Reshaping an antibody interface with a NUDIX hydrolase

The starting design is an antibody Fv whose heavy and light chains both rest against the target, a NUDIX hydrolase from a Thermoleophilaceae bacterium. All structures and outcomes here are computational predictions, and no effect on binding has been measured experimentally.

Target sequence: MTREFSAGGLVLRRRDGIVEAALIRTKRGATAIPKGHPDPGETAEEAALREVREESGLVAETIEPLGEVKYVYQRGGIPRPKTVAFYLMRFLSGDVADHDDEVTEAFWIRLEDTVAKLTYEGERRIATTALTRVAEADFDL

Starting design: VH: EVQLVESGGGLVQPGGSLRLSCAASEFSIYGTSFSWVRQAPGKGLEWVSVITYIGRTYYADSVKGRFTISRDNSKNTLYLQMNSLRAEDTGVYYCARNRSSRFRYWGQGTLVTVSS VL: DIQMTQSPSSLSASVGDRVTITCQASQDISYYLNWYQQKPGKAPKLLIFDADDEQTGVPSRFSASGSGTDFTFTISSLQPEDIATYYCHQGLEYPFTFGQGTRLEIK

Co-folded model of the target and the binder:
Amino acid sequence: MTREFSAGGLVLRRRDGIVEAALIRTKRGATAIPKGHPDPGETAEEAALREVREESGLVAETIEPLGEVKYVYQRGGIPRPKTVAFYLMRFLSGDVADHDDEVTEAFWIRLEDTVAKLTYEGERRIATTALTRVAEADFDL
Amino acid sequence: EVQLVESGGGLVQPGGSLRLSCAASEFSIYGTSFSWVRQAPGKGLEWVSVITYIGRTYYADSVKGRFTISRDNSKNTLYLQMNSLRAEDTGVYYCARNRSSRFRYWGQGTLVTVSS
Amino acid sequence: DIQMTQSPSSLSASVGDRVTITCQASQDISYYLNWYQQKPGKAPKLLIFDADDEQTGVPSRFSASGSGTDFTFTISSLQPEDIATYYCHQGLEYPFTFGQGTRLEIK
């Protein structure tokens, strides 16, 4: 079974004392962290930064890895195993209104609210990890 | 909508040079990856070159050392400098925007003819 | 370099027929296989990416499957507007490579 690989990023900013994270809404109606598969020669981190820019309209930089999610999904009755590497990221510039056409919406939400909004359990675990890390590390956002 | 418009094709003698342009509209080329793909008359598609969003460049062996892909972010334009042209370089040249190793958006193509 | 071999090179079929085109990679390319349609005088159009994901706006009669080295593209009920050349493309590594194409005609 050939395993699919993707990388993504949870972009954070601090606004009015509140830490917010950027999420997207997919064409299928899921609320998700921006992600996609690497181009040849990209590291996972490079792919994550590019996918964040393309799907959310945001320019960011990596703070640290957030871990991997592994799962199997079905399409046309065929199981597709997939691994997604996620990175915690600092917002630098851009606007969520500039998301591409493969995504129906990109938006900021309070980091604390991301777990309840995310469609996929693996991504909820990534958001939970991000909450813990932000509380522990007091990142400069 | 996203648009890519190639220009600069034409007739050139073997050994000559030509510079193709690909003007992008409705999005900034900064932070995205682009390829040139060509098609000889009556033949299939052949990938030529890519410039990645971070500026790395890669080339097909058939053009390595002769062609140079570049971008000018201030003009929102990609270029393909083609030197030492050969008859086998004849074809329609497409500019395409890479998205996760696939070509989501394509220009209309510009014809390059290399002939005596 | 990864070679992509399409079969058949050309195909003639009637409206309403099920059409199948295959693509074989010279080495394992996982799911990094895309399908394009090219009508005469036009740029290629992405139909299917990542082996079986349909691009937005593509009619449901187009589908695809496969992983590793063997991939299949299907038109469930051929329509007159499907006259085109179809290409597979591996996106795993540079140089990106295409199959030689399958020219589809209506009887």

Numbering runs sequentially along each chain, without an antibody numbering scheme. Heavy-chain CDR-H3 reaches the target's glutamate-rich helix (Glu46 to Glu55) and the loops bearing His37 to Pro40 and Asp100 to Glu102. CDR-H1 and CDR-H2 also meet the helix, while the light chain touches target Lys27, Arg28, His37, Pro40, Arg75 and Arg80. Each round modifies the incumbent, the best design so far.

1. What does heavy-chain Y30D do in CDR-H1? Result: It is expected to enhance affinity and becomes the incumbent. Tyr30 packs against Arg53 of the target helix and hydrogen-bonds to it through the backbone, whereas Asp30 only grazes it. A negative charge may suit this basic neighbor, but no salt bridge appears, so the local contacts leave the gain unexplained.

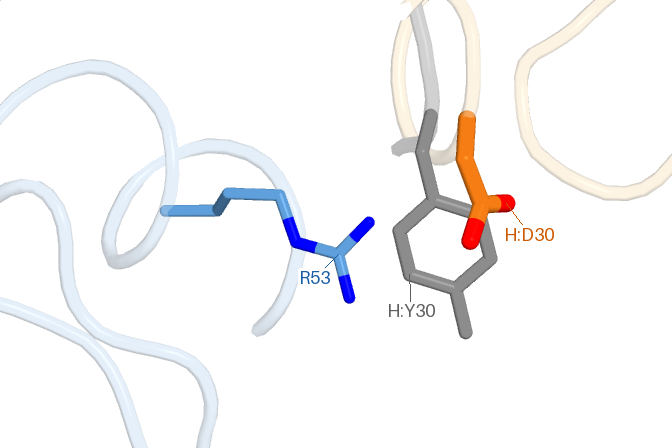
Heavy-chain Y30D beside target Arg53, with the old side chain gray, the new one orange and target residues blue. Here and below, any dashes link polar atoms that lie close in one sampled model; the description keeps to bonds found in a majority of the models.

2. How does heavy-chain S100T fare in CDR-H3? Result: The replacement is computed to be favorable and is kept. Like serine, threonine hydrogen-bonds to target Arg50 and Glu51, and it also packs against target His37. Its extra methyl group probably adds a close fit without sacrificing the hydroxyl.

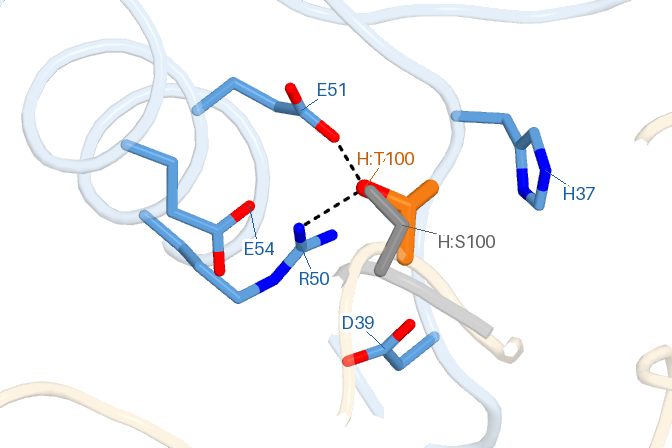
Heavy-chain S100T with target His37, Asp39, Arg50, Glu51 and Glu54.

3. What follows from heavy-chain R102S, in the same loop? Result: Affinity is expected to fall sharply, so the incumbent stays. Arg102 forms a salt bridge with target Glu102, while the short, neutral serine finds no lasting partner. Heavy-chain Arg104 picks up that glutamate but apparently cannot compensate, and heavy-chain Thr100 loses its hydrogen bond to target Arg50.

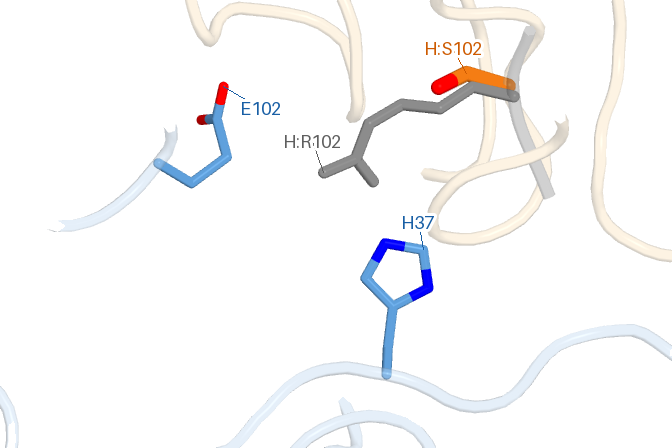
Heavy-chain R102S with target His37 and Glu102.

4. What happens with heavy-chain S101R/light-chain Y31F? Result: The pair is expected to enhance affinity, and both replacements carry forward. In CDR-H3, Arg101 gives up serine's side-chain hydrogen bond to target Asp39 but keeps the backbone one, bonds to the backbone of target Pro38, and lies against Asp39 and Pro40. In CDR-L1, the ring at position 31 stays on target Glu4 and trades Thr2 and Arg80 for His37 and Arg75. Broader coverage of the target loop may help, though neither replacement can be credited separately.

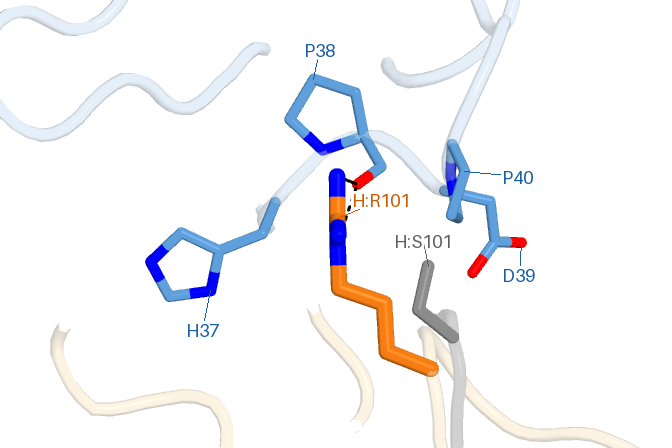
Heavy-chain S101R with target His37, Pro38, Asp39 and Pro40.

5. What is the effect of heavy-chain R104N/light-chain F49D? Result: The combination is computed to be unfavorable and is dropped. Asn104 in CDR-H3 loses arginine's salt bridge to target Asp101. Light-chain framework Phe49 only brushes target Lys27 and Glu102, and Asp49 merely brushes Arg75. The lost charge pair is a plausible cause, but either replacement could contribute.

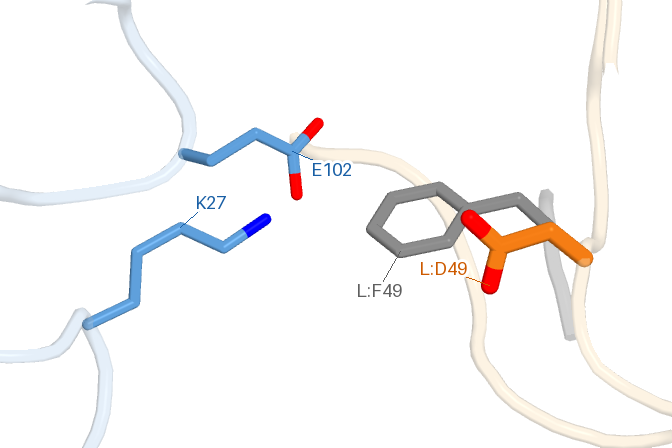
Light-chain F49D with target Lys27 and Glu102.

6. How does heavy-chain R101H compare? Result: It is expected to reduce affinity greatly, and Arg101 remains. Histidine still bonds to the backbone of target Pro38 and packs on Asp39, now touching His37 too, but loses the Pro40 packing and the backbone hydrogen bond to Asp39. A shorter, mostly neutral ring probably fits this acidic loop less well.

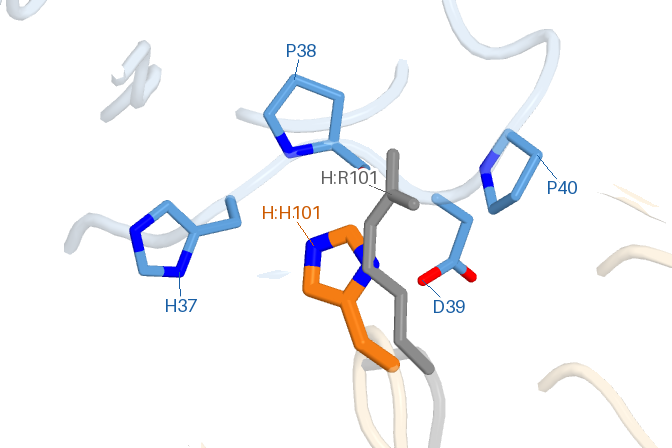
Heavy-chain R101H with target His37, Pro38, Asp39 and Pro40.

7. What does heavy-chain R99L do in CDR-H3? Result: The computed effect is strongly unfavorable, leaving the incumbent in place. Arg99 forms salt bridges with target Glu51, Glu54, Glu55 and Asp100, while leucine retains only packing on Glu54. Pairing with this acidic cluster appears to outweigh any repulsion between arginine and nearby target Arg50.

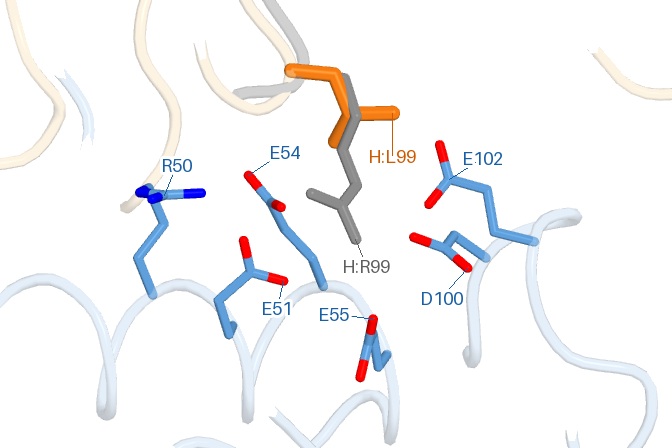
Heavy-chain R99L with target Arg50, Glu51, Glu54, Glu55, Asp100 and Glu102.

8. What comes of light-chain G91R in CDR-L3? Result: A large drop in affinity is expected, so glycine stays. Gly91 scarcely reaches target Pro40, whereas arginine makes a salt bridge with target Asp39. However, heavy-chain Arg99 loses target Glu55 and heavy-chain Thr100 loses target His37, suggesting that the added bulk disturbs CDR-H3.

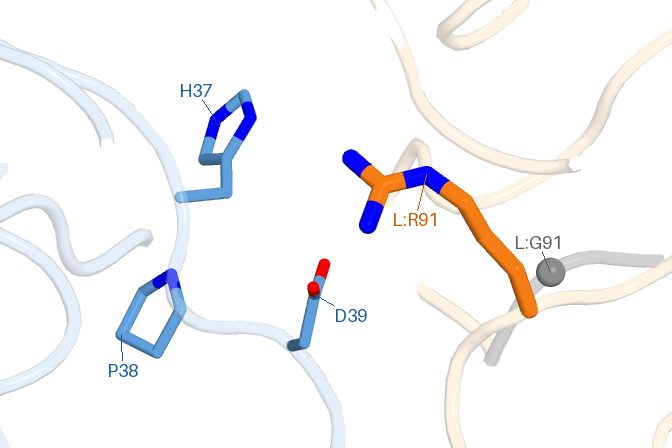
Light-chain G91R with target His37, Pro38 and Asp39.

9. How does heavy-chain G31P/N98Y fare? Result: Together they are computed to be highly unfavorable, and neither is kept. Both original residues sit at the fringe of the target helix. Pro31 in CDR-H1 now packs on target Arg53, and Tyr98 in CDR-H3 packs and hydrogen-bonds with target Asp39. Meanwhile, heavy-chain Tyr53 and Thr100 lose hydrogen bonds to target Glu46 and Arg50, respectively. Either replacement may shift the loops on the helix.

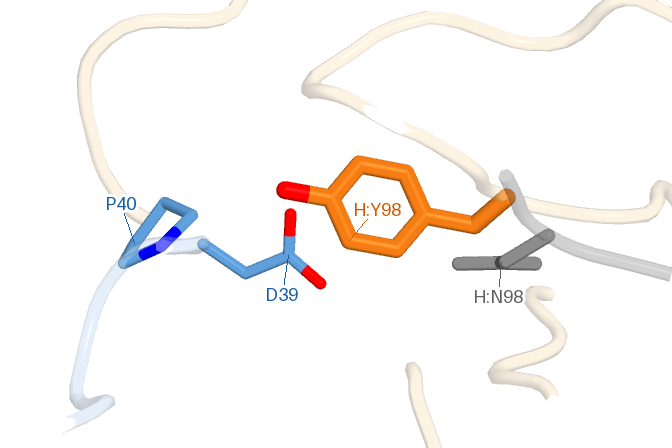
Heavy-chain N98Y with target Asp39 and Pro40.

10. What about light-chain T56D in CDR-L2? Result: This replacement is expected to reduce affinity and is set aside. Aspartate gains a salt bridge with target Lys27 but loses threonine's hydrogen bond to the backbone of target Asp101. Light-chain Gln55 also releases Asp101. A negative charge may be unwelcome so near that acidic loop.

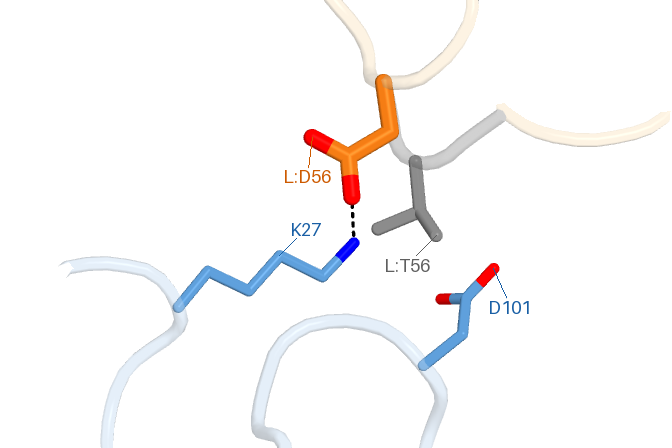
Light-chain T56D with target Lys27 and Asp101.

11. What does heavy-chain I54V do in CDR-H2? Result: Predicted affinity is essentially unchanged, and the incumbent stands. Both branched side chains pack against Glu46 of the target helix, so isoleucine's extra carbon seems dispensable.

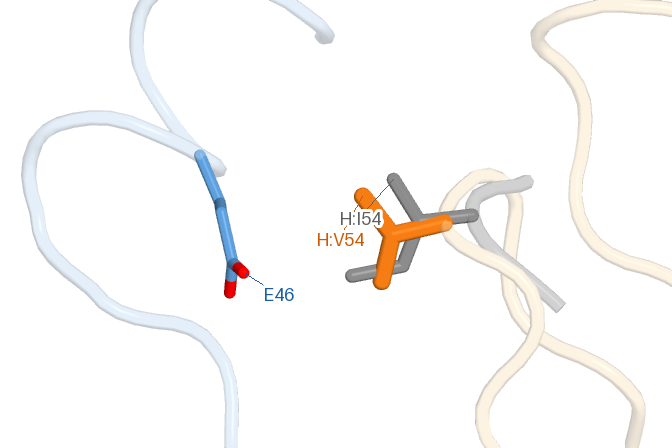
Heavy-chain I54V beside target Glu46.

12. How does heavy-chain R104K compare? Result: The computed effect is about neutral, so Arg104 stays. Lysine preserves the salt bridge to target Asp101 and adds one to Glu102, while light-chain Thr56 loses its bond to the target backbone. Positive charge here probably matters more than which residue supplies it.

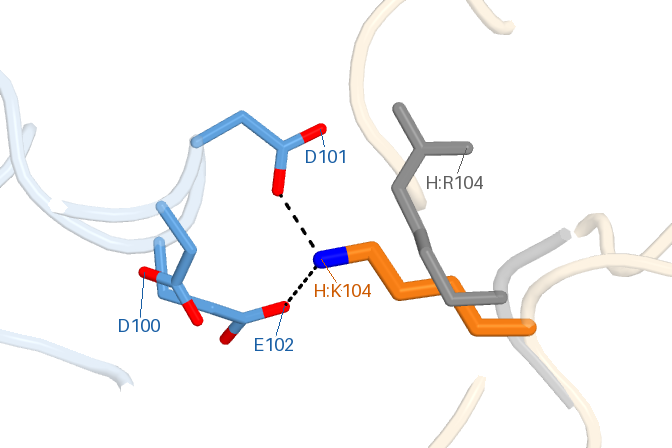
Heavy-chain R104K with target Asp100, Asp101 and Glu102.

13. What follows from light-chain F31L? Result: Little change in affinity is expected, and Phe31 is retained. Leucine keeps the packing on target Glu4 but leaves His37 and Arg75, while light-chain Asp50 gains a hydrogen bond to target His37. An aromatic ring appears optional here.

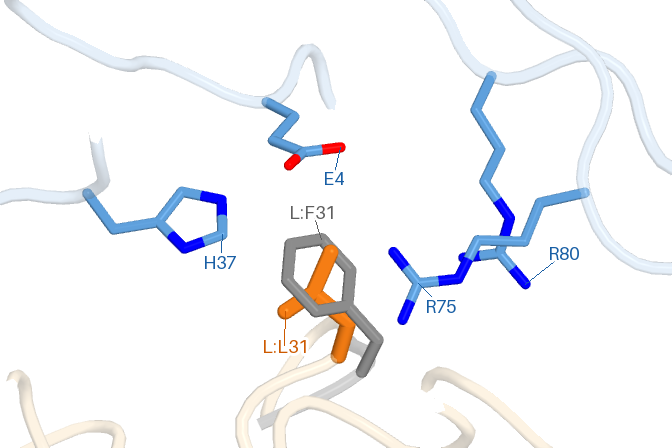
Light-chain F31L with target Glu4, His37, Arg75 and Arg80.

14. What happens with light-chain G91F? Result: It is computed to be very unfavorable and is discarded. Where glycine grazes target Pro40, phenylalanine makes no lasting target contact, and heavy-chain Thr100 loses both target His37 and Arg50. Arginine here also disturbs Thr100, so the position probably lacks room for large side chains, charged or not.

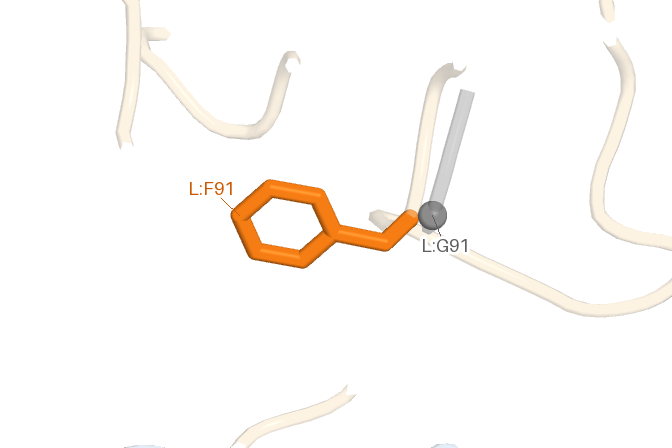
Close-up of light-chain G91F, with no target residue near enough to be drawn.

15. What is the effect of heavy-chain R99T? Result: Affinity is expected to drop steeply, and the incumbent holds. Threonine hardly reaches target Glu54 and forms none of arginine's salt bridges. With leucine faring similarly, the acidic cluster seems to call for both reach and positive charge.

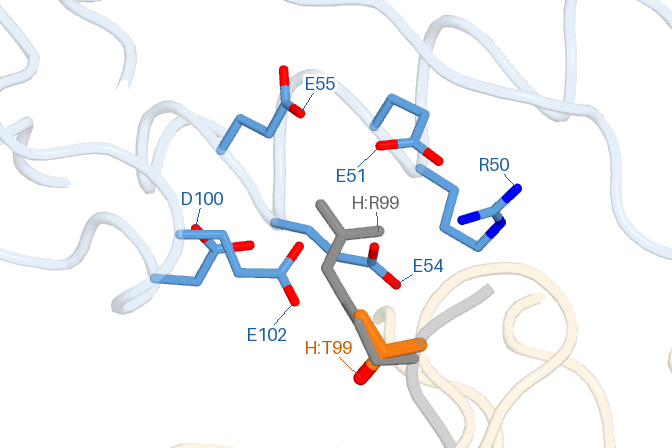
Heavy-chain R99T with target Arg50, Glu51, Glu54, Glu55, Asp100 and Glu102.

16. How does light-chain Y32D fare in CDR-L1? Result: Computed affinity stays about level, and tyrosine remains. Aspartate abandons tyrosine's packing on target His37. Heavy-chain Arg101 shifts onto that histidine from target Asp39 and Pro40, and light-chain Asp50 gains a salt bridge with target Arg75. These rearrangements may offset the loss.

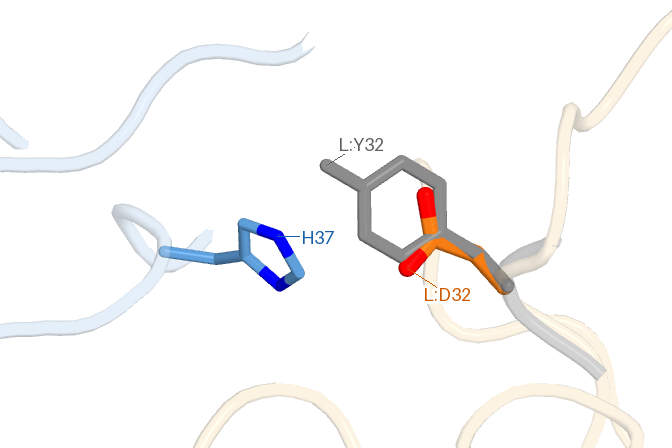
Light-chain Y32D beside target His37.

17. What does heavy-chain I54F/R101I do? Result: The pair is expected to reduce affinity and is not adopted. Phe54 packs on target Glu46 as isoleucine does, although neighboring heavy-chain Tyr53 loses its bond to that residue's backbone. Ile101 only skims target Asp39 and Pro40, without arginine's hydrogen bonds. A cost at position 101 would agree with the histidine result, but the two effects cannot be separated.

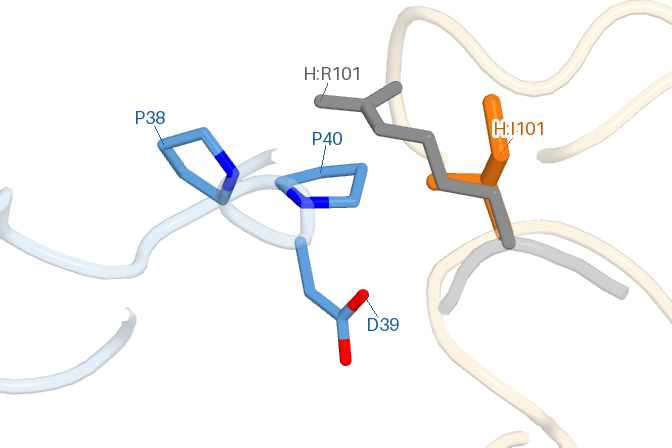
Heavy-chain R101I with target Pro38, Asp39 and Pro40.

The best design overall comes from round 4 and combines heavy-chain Y30D/S100T/S101R with light-chain Y31F. Its interface is confidently modeled, and its predicted affinity is far better than that of the starting design.

Final design: VH: EVQLVESGGGLVQPGGSLRLSCAASEFSIDGTSFSWVRQAPGKGLEWVSVITYIGRTYYADSVKGRFTISRDNSKNTLYLQMNSLRAEDTGVYYCARNRTRRFRYWGQGTLVTVSS VL: DIQMTQSPSSLSASVGDRVTITCQASQDISFYLNWYQQKPGKAPKLLIFDADDEQTGVPSRFSASGSGTDFTFTISSLQPEDIATYYCHQGLEYPFTFGQGTRLEIK

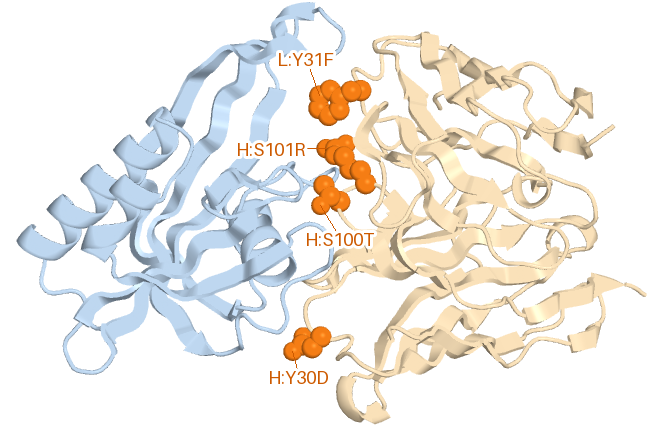
The whole final complex, with the target pale blue, the binder pale orange and side chains that differ from the start shown as orange spheres.

For this target, the predictions favor a positively charged heavy-chain CDR-H3. Arg99 serves the target's Glu51, Glu54, Glu55 and Asp100, Arg102 pairs with target Glu102, and arginine or lysine at 104 meets target Asp101. Heavy-chain Thr100 supplies a hydroxyl for the target helix plus packing on His37, while Arg101 covers the target loop from Pro38 to Pro40.

Around this core, the models prefer aspartate to tyrosine at heavy-chain 30. They accept isoleucine or valine at heavy-chain 54, phenylalanine or leucine at light-chain 31, and tyrosine or aspartate at light-chain 32. They disfavor removing CDR-H3's positive charges, putting bulk at light-chain Gly91, and placing aspartate at light-chain 56, where even a new salt bridge does not make up for what is lost.